The target was an N-terminal phage integrase SAM-like domain-containing protein from Bacillota, possibly just one domain of it.

Target sequence: MRDFLKIFVNLYGTSKWSPSTFSSKVSSIENYINPIIGDWKLNEITTKGLSKYYNDLLSVPEVPRSNRKATGRCVQPANIKKIHDIIRCALNQAIRWE

The site was a mostly helical surface interrupted by a short loop, and a helical minibinder lay against it.

Starting binder sequence: SRMIREAIETNARWLRRGVREIRRGRRRGRARERLRAFFEERRLQIRAQAELFGPERLERIIRRGERLVSPEDRPEARLAAREILRIVRQ

Co-folded model of the target and the binder:
């Protein structure tokens, strides 16, 4: 997962995303995706496994933005939706690149 | 490969946008200022390409993207390519 997301960001993301979107999605990958599911094998990812991951995120502390202090609150549903959109786009692109 | 072809096309699009920035700022040297600002905004994306391909291969990719630009725009596209390569080499 981690190695594929690097290719996805560095090729697809550089082509498709505005600079601000690129920065935001890289931060989400590094803060919430790679630390938890970065070692997953792409061909073994399931809807059930992802649903568990999204539920587990509700108990993960939110990483503060670079110029802000930690609040102690956990990842919010709106952020989980953004994380889901990244993973969905990446897995769809993996199919197209195969 | 498909990855290299996609990267060539991405850089051609960025070079065409660089040409537009030069032309918008063509008066009194504002062209250089606008061109530099446009690619500074894309610093992370440029460095991500350098990480993926390495600086030497990325330079070749950028030069191939330059050849996809229309001949009348190539002098300005060459200036834009120079700005991308400045960031690659930092």
């Amino acid at each position: 997962m981690r190695d594929f997301l690097k290719i996805f960001v560095n090729l697809y993301g550089t082509s498709k995303w505005s600079p601000s979107t690129f920065s935001s999605k890289v931060s989400s990958i590094e803060n919430y995706i790679n630390p938890i599911i970065g070692d997953w094998k792409l061909n073994e990812i399931t809807t059930k496994g992802l649903s568990k991951y999204y539920n587990d995120l509700l108990s993960v502390p939110e990483v503060p933005r670079s110029n802000r202090k930690a609040t102690g609150r956990c990842v919010q549903p709106a952020n989980i939706k953004k994380i889901h959109d990244i993973i969905r786009c990446a897995l769809n692109q993996a199919i197209r690149w195969e | 490969s498909r990855m290299i072809r996609e990267a060539i096309e991405t850089n051609a699009r960025w070079l065409r946008r660089g040409v537009r920035e030069i032309r918008r700022g063509r008066r009194r040297g504002r062209a250089r200022e606008r061109l530099r600002a446009f690619f500074e905004e894309r610093r992370l994306q440029i460095r991500a390409q350098a990480e993926l391909f390495g600086p030497e291969r990325l330079e070749r990719i950028i030069r191939r993207g330059e050849r996809l630009v229309s001949p009348e725009d190539r002098p300005e596209a060459r200036l834009a390519a120079r700005e991308i390569l400045r960031i690659v080499r930092q």

Nobody measured binding here: every structure and outcome is a computed prediction.

On the target, the site ran from Lys6 through the loop residues Trp17 and Ser18 to Phe22, and also took in Arg96 and Trp97. The binder faced it with its first two helices. Each candidate was made from the current lead, initially the starting design, and compared with it.

With Arg5Ala + Gln49Phe, predicted binding came out about equal to the current lead's, so neither mutation was kept. Binder position 5, in helix 1, had no stable contact either way. In helix 2, Gln49 had rested against target Thr14, and the larger, nonpolar phenylalanine reached Leu11 too. Losses elsewhere, including binder Thr10's hydrogen bond to target Ser15, may have offset that.

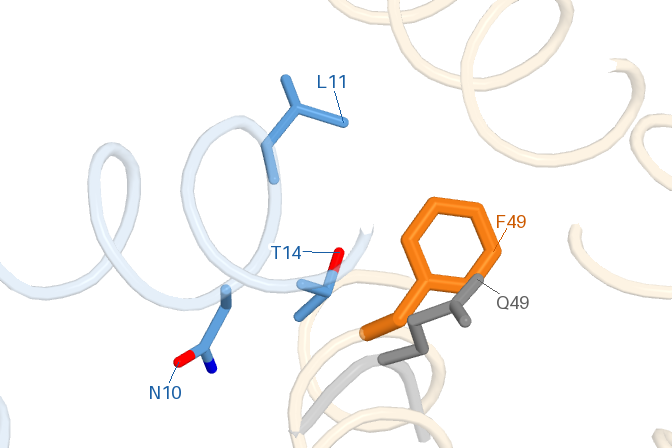
Gln49Phe, with the old side chain in gray, the new one in orange, and target Asn10, Leu11 and Thr14 in blue. Throughout, dashed lines are the polar contacts of just the one model drawn; the text follows the consensus of the predictions, so the two can differ.

The Glu6Ala + Arg42Gln candidate fell far short of the current lead in modelled binding. Binder Glu6 had only grazed target Leu11 and Trp97, while Arg42 in helix 2 lay against target Pro19. Both replacements were shorter and uncharged, but the candidate could not be placed reliably on the target, leaving the cause unclear.

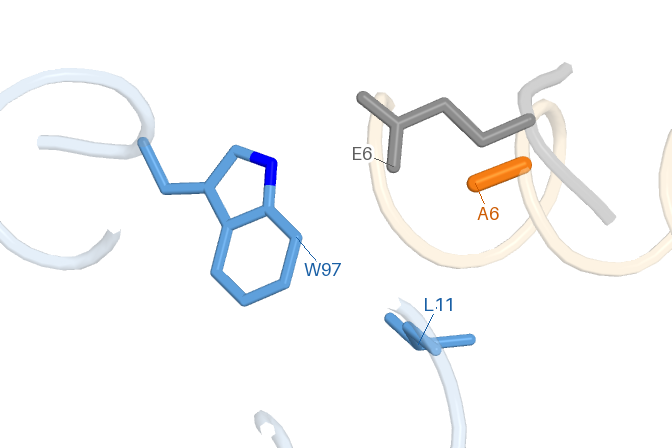
Glu6Ala beside target Leu11 and Trp97.

Glu6Asp + Glu51Asp + Leu52Arg was predicted to bind far less tightly than the current lead. Binder Glu51 had formed a salt bridge with target Lys6 and a hydrogen bond with Asn10, and binder Leu52 had covered target Asn10 and Leu11. No dependable complex emerged. Shortening the acids and putting a charge against a leucine were both plausible costs.

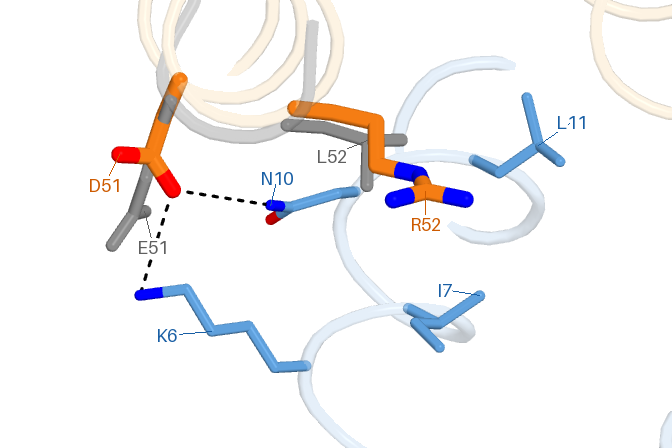
Leu52Arg and Glu51Asp with target Lys6, Ile7, Asn10 and Leu11.

For Glu41Gly + Gln49Met, the computed consequence was a large loss of binding. These helix 2 positions had contacted target Pro19 and Thr14, respectively, and their new arrangement was uncertain. Glycine removes the side chain and tends to loosen helices, though the methionine could also have contributed.

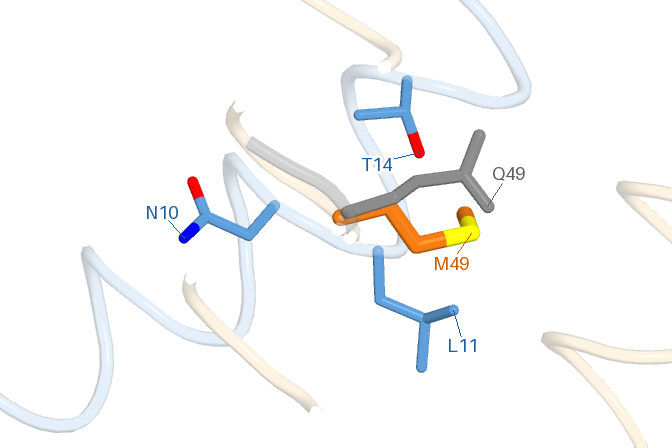
Gln49Met near target Asn10, Leu11 and Thr14.

With Ile4Glu + Arg42Tyr + Gln49Phe, predicted binding came out stronger, and this candidate became the current lead. Binder Tyr42 kept the contact with target Pro19, and aromatic rings often sit well against proline. Binder Phe49 again spanned target Leu11 and Thr14, while position 4 stayed off the interface. Phe49 had brought no net gain alongside Arg5Ala, hinting that its new partners mattered, but neither was tested alone.

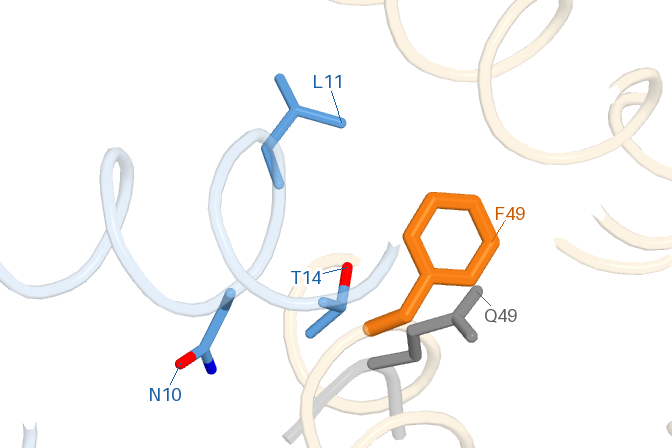
Gln49Phe with target Asn10, Leu11 and Thr14.

The Arg60Ala + Ser70Pro + Gln90Glu candidate underperformed the current lead in modelled binding. Binder position 60 lay in helix 3 and the others in loops, and none engaged the target before or after. Binder Glu41 lost its contact with target Pro19 while binder Thr10 settled against target Ser15, so the effect was presumably indirect.

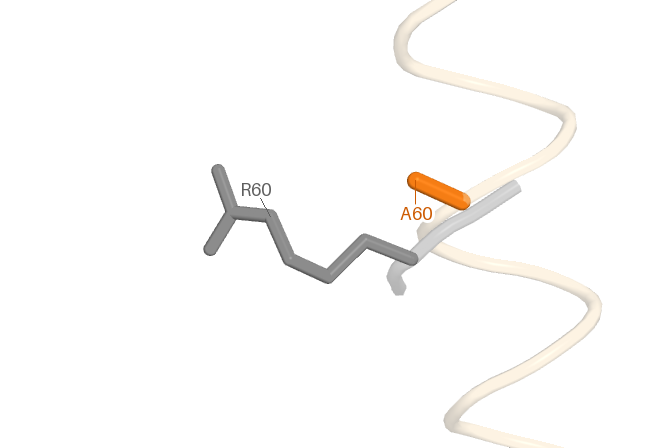
Arg60Ala, with no target residue close enough to draw.

Ala7Leu + Gln45Ile was expected to bind far less tightly than the current lead. In helix 2, Gln45 had hydrogen-bonded to the backbone of target Thr14 and Trp17 while nestling against Thr14 and Phe22. Isoleucine's side chain cannot make such bonds. Leucine also added bulk where binder Ala7 had skimmed target Leu11, and without a credible complex the two effects could not be separated.

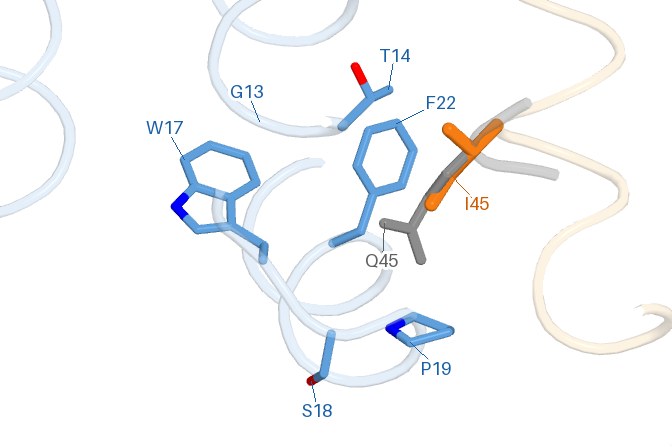
Gln45Ile among target Gly13, Thr14, Trp17, Ser18, Pro19 and Phe22.

For Arg2Ser + Tyr42Leu + Leu52Ala, the predicted result was a steep drop in binding. Binder Arg2 had been hydrogen-bonding to the backbone of target Trp97 and Glu98, with Tyr42 on target Pro19 and Leu52 on target Asn10 and Leu11. Shrinking all three probably stripped away contact surface, and no clear binding position remained.

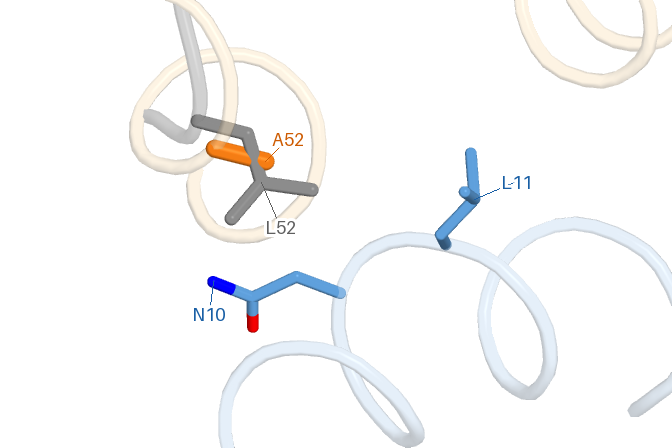
Leu52Ala beside target Asn10 and Leu11.

With Gln45Tyr + Phe49Gln, computed binding came out far weaker than the current lead's. The binder's placement became uncertain. Glutamine at 49 had been compatible with a defined complex in the starting design, so suspicion fell mainly on Tyr45, whose bulky ring seemed unlikely to reproduce the amide's bonds to the target backbone.

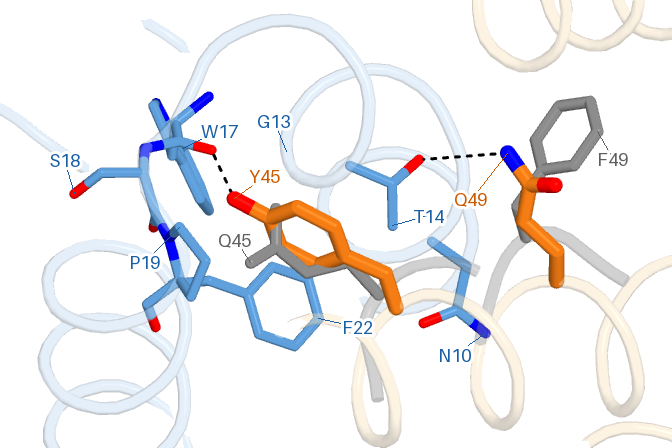
Gln45Tyr and Phe49Gln with target Asn10, Gly13, Thr14, Trp17, Ser18, Pro19 and Phe22.

The Ala7Trp + Trp14Leu + Glu41Trp candidate trailed the current lead by a wide margin in predicted binding. It removed the binder's Trp14 ring from target Thr14 and Ser15, and introduced large rings at positions facing target Leu11 and Pro19. Crowding was a possible cause, but there was no trustworthy complex to confirm it.

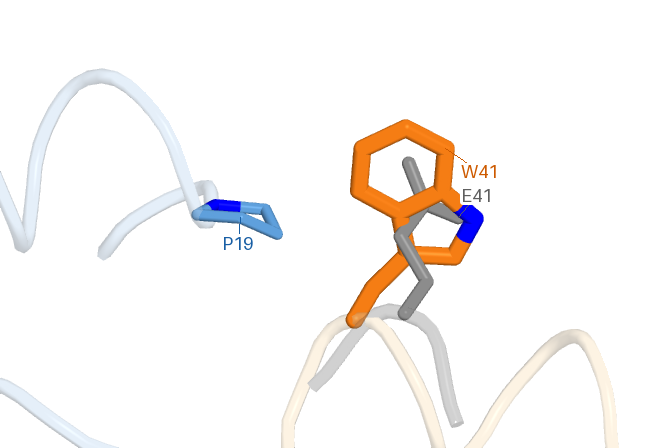
Glu41Trp near target Pro19, with the candidate laid onto the earlier design's pose.

Arg13Gln + Phe49Leu was predicted to bind more tightly, and it took over as the current lead. Binder Arg13, in helix 1, had hydrogen-bonded to target Ser15 but sat near the positive charge of target Lys16. Neutral glutamine gave up that bond and may have relieved the repulsion. Binder Leu49 kept target Thr14 while releasing Leu11. Elsewhere, binder Leu44 regained its contact with target Phe22, and Glu51 its hydrogen bond to target Asn10. Either mutation could have driven the gain.

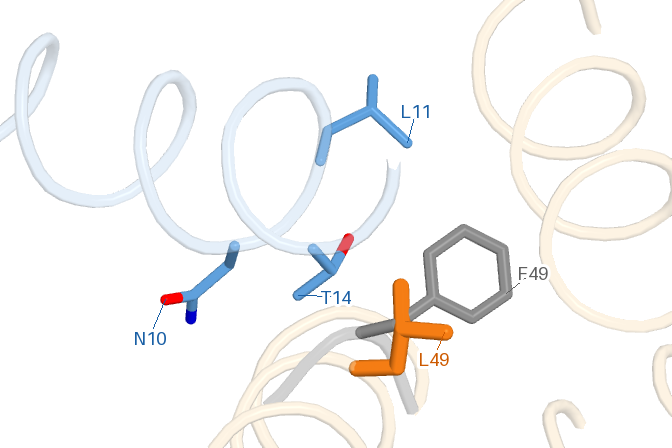
Phe49Leu with target Asn10, Leu11 and Thr14.

For Tyr42Met + Leu49Met, the modelled consequence was a large loss of binding. Binder Met42 still met target Pro19, but Met49 only brushed target Asn10 and Thr14, where leucine had packed against the threonine. Flexible methionines may have fitted these surfaces less snugly than a ring and a branched chain.

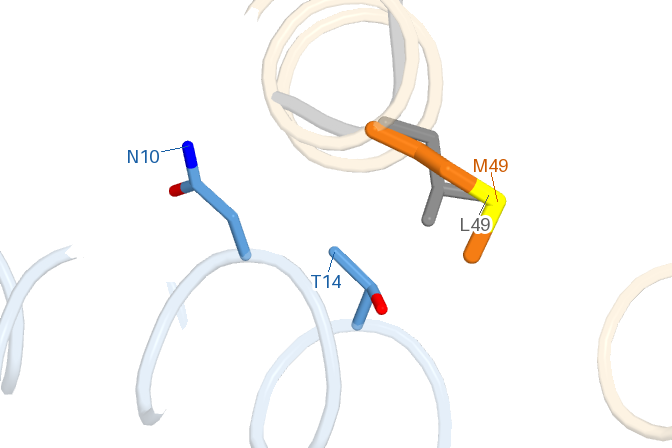
Leu49Met beside target Asn10 and Thr14.

With Leu44Met + Glu51Met, predicted binding came out far weaker than the current lead's. Binder Met44 kept target Phe22 and reached Ser23 as well. Binder Met51, however, lost both the salt bridge to target Lys6 and the hydrogen bond to Asn10. The extra packing apparently could not make up for those polar interactions.

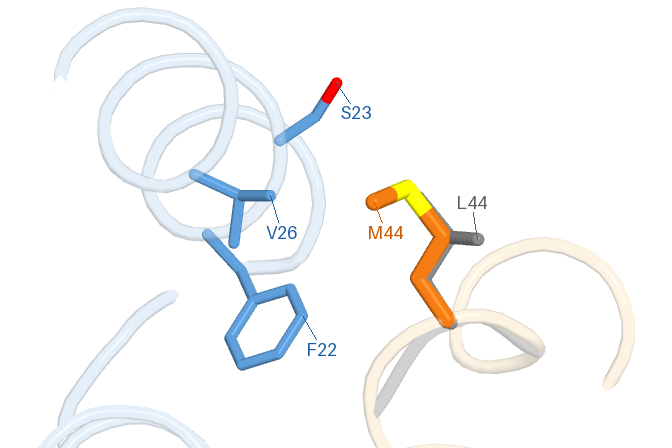
Leu44Met with target Phe22, Ser23 and Val26.

The Met3Val + Thr10His + Leu49Ser candidate greatly underperformed the current lead in computed binding. In helix 1, Val3 and His10 preserved the contacts with target Leu11 and Ser15, respectively. The binder's small, polar Ser49 scarcely reached target Thr14, and other binder residues slipped off target Leu11, Thr14 and Pro19, suggesting a generally looser fit.

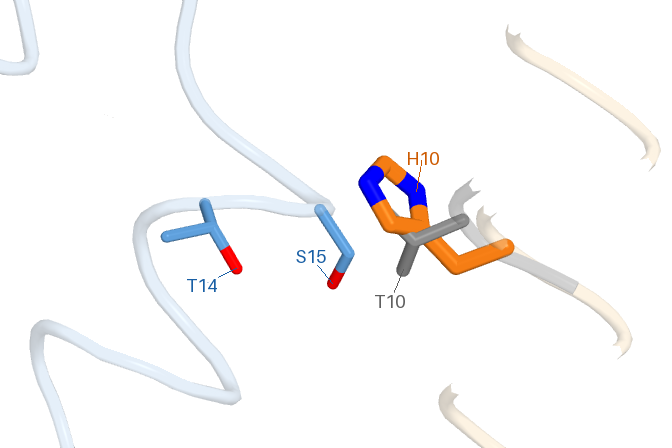
Thr10His near target Thr14 and Ser15.

Gly65Ala + Ser70Pro was expected to bind more tightly, and it became the current lead. Neither binder position contacted the target, although binder Thr10 recovered its hydrogen bond to target Ser15. Alanine may have steadied helix 3, and proline may have stiffened the loop. Ser70Pro had also appeared in a losing candidate, so it was no guarantee of improvement.

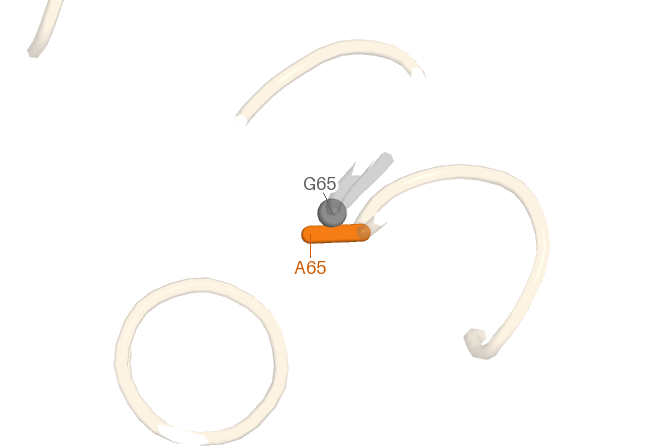
Gly65Ala, with no target residue near enough to show.

For Arg2Val + Trp14Ser, the predicted effect was a sharp fall in binding. By now binder Arg2 only grazed target Arg96 and Trp97, and binder Trp14 only grazed target Thr14. Valine stayed marginal and serine lost touch. Contacts shifted elsewhere, including loss of the hydrogen bond to target Ser15, but they did not readily explain so large a drop.

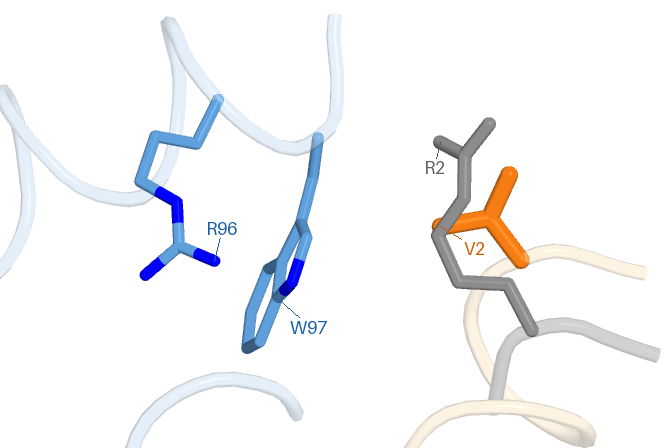
Arg2Val beside target Arg96 and Trp97.

With Gln13Glu + Trp14Phe + Glu41Arg, modelled binding came out about equal, and the current lead stayed. Binder Phe14 made fuller contact with target Thr14 than tryptophan had, while binder Glu13 left target Ser15 and Arg41 eased away from target Pro19. These and other small shifts may have cancelled out.

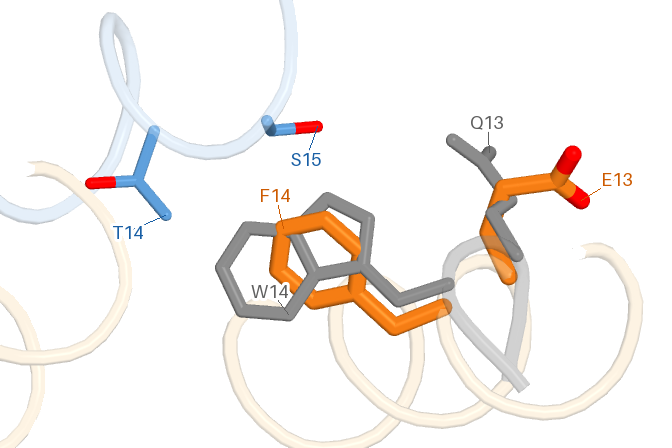
Trp14Phe and Gln13Glu with target Thr14 and Ser15.

The Arg5Ala + Leu49Phe candidate paralleled the current lead in predicted binding and was not carried forward. Binder position 5 remained out of contact, and Phe49 once more added target Leu11 to Thr14. Hydrogen bonds from binder Glu6 to target Trp97 and from binder Ala48's backbone to target Asn10 disappeared, perhaps balancing the added packing.

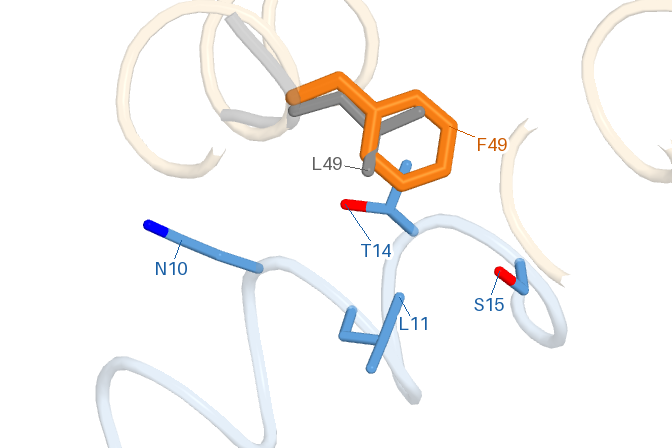
Leu49Phe with target Asn10, Leu11, Thr14 and Ser15.

Leu49His + Glu51Asn was computed to bind far less tightly than the current lead. Binder His49 stayed against target Thr14 and added a hydrogen bond to the backbone of target Asn10. The shorter, neutral Asn51 held neither target Lys6 nor Asn10, and binder Met3 and Thr10 lost contacts too. Every candidate that replaced Glu51 had fared poorly, pointing to a need for its charge and reach, although it was never mutated alone.

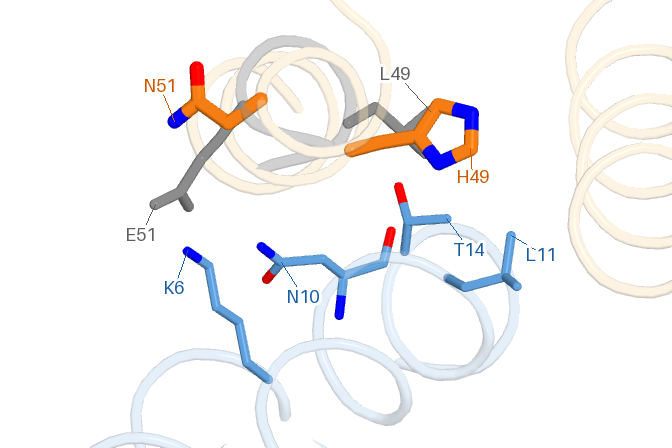
Leu49His and Glu51Asn with target Lys6, Asn10, Leu11 and Thr14.

The best design overall was the lead established by Gly65Ala + Ser70Pro. Relative to the start it carried Ile4Glu + Arg13Gln + Arg42Tyr + Gln49Leu + Gly65Ala + Ser70Pro, with far stronger predicted binding and a confidently modelled interface.

Final binder sequence: SRMEREAIETNAQWLRRGVREIRRGRRRGRARERLRAFFEEYRLQIRALAELFGPERLERIIRRAERLVPPEDRPEARLAAREILRIVRQ

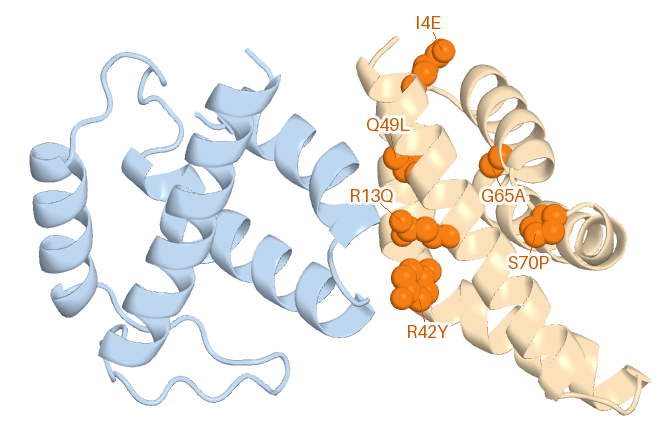
The whole final complex, with the target in pale blue, the binder in pale orange and side chains that differ from the start as orange spheres.

The predictions favored an interface carried by the binder's helix 2. Its polar anchors were glutamine at 45, bonding to the backbone of target Thr14 and Trp17, and glutamate at 51, reaching target Lys6 and Asn10. Around them, binder Tyr42 and Glu41 met target Pro19, Leu44 met target Phe22, and little Ala48 offered its backbone to target Asn10. Leucine or phenylalanine at 49 suited target Thr14. The binder's nonpolar Met3, Leu52 and Phe53 gathered around target Leu11, while Glu6 and Thr10 in helix 1 hydrogen-bonded to target Trp97 and Ser15.

Because the mutations came in groups, individual preferences remain inferences. The predictions leaned toward avoiding positive charge at binder position 13, keeping an aromatic ring at 14, and steadying the fold behind the interface. They went against candidates that replaced Gln45, Glu51 or Leu52, enlarged Ala7, shortened Arg2 or Glu6, or put methionine, serine or histidine at 49.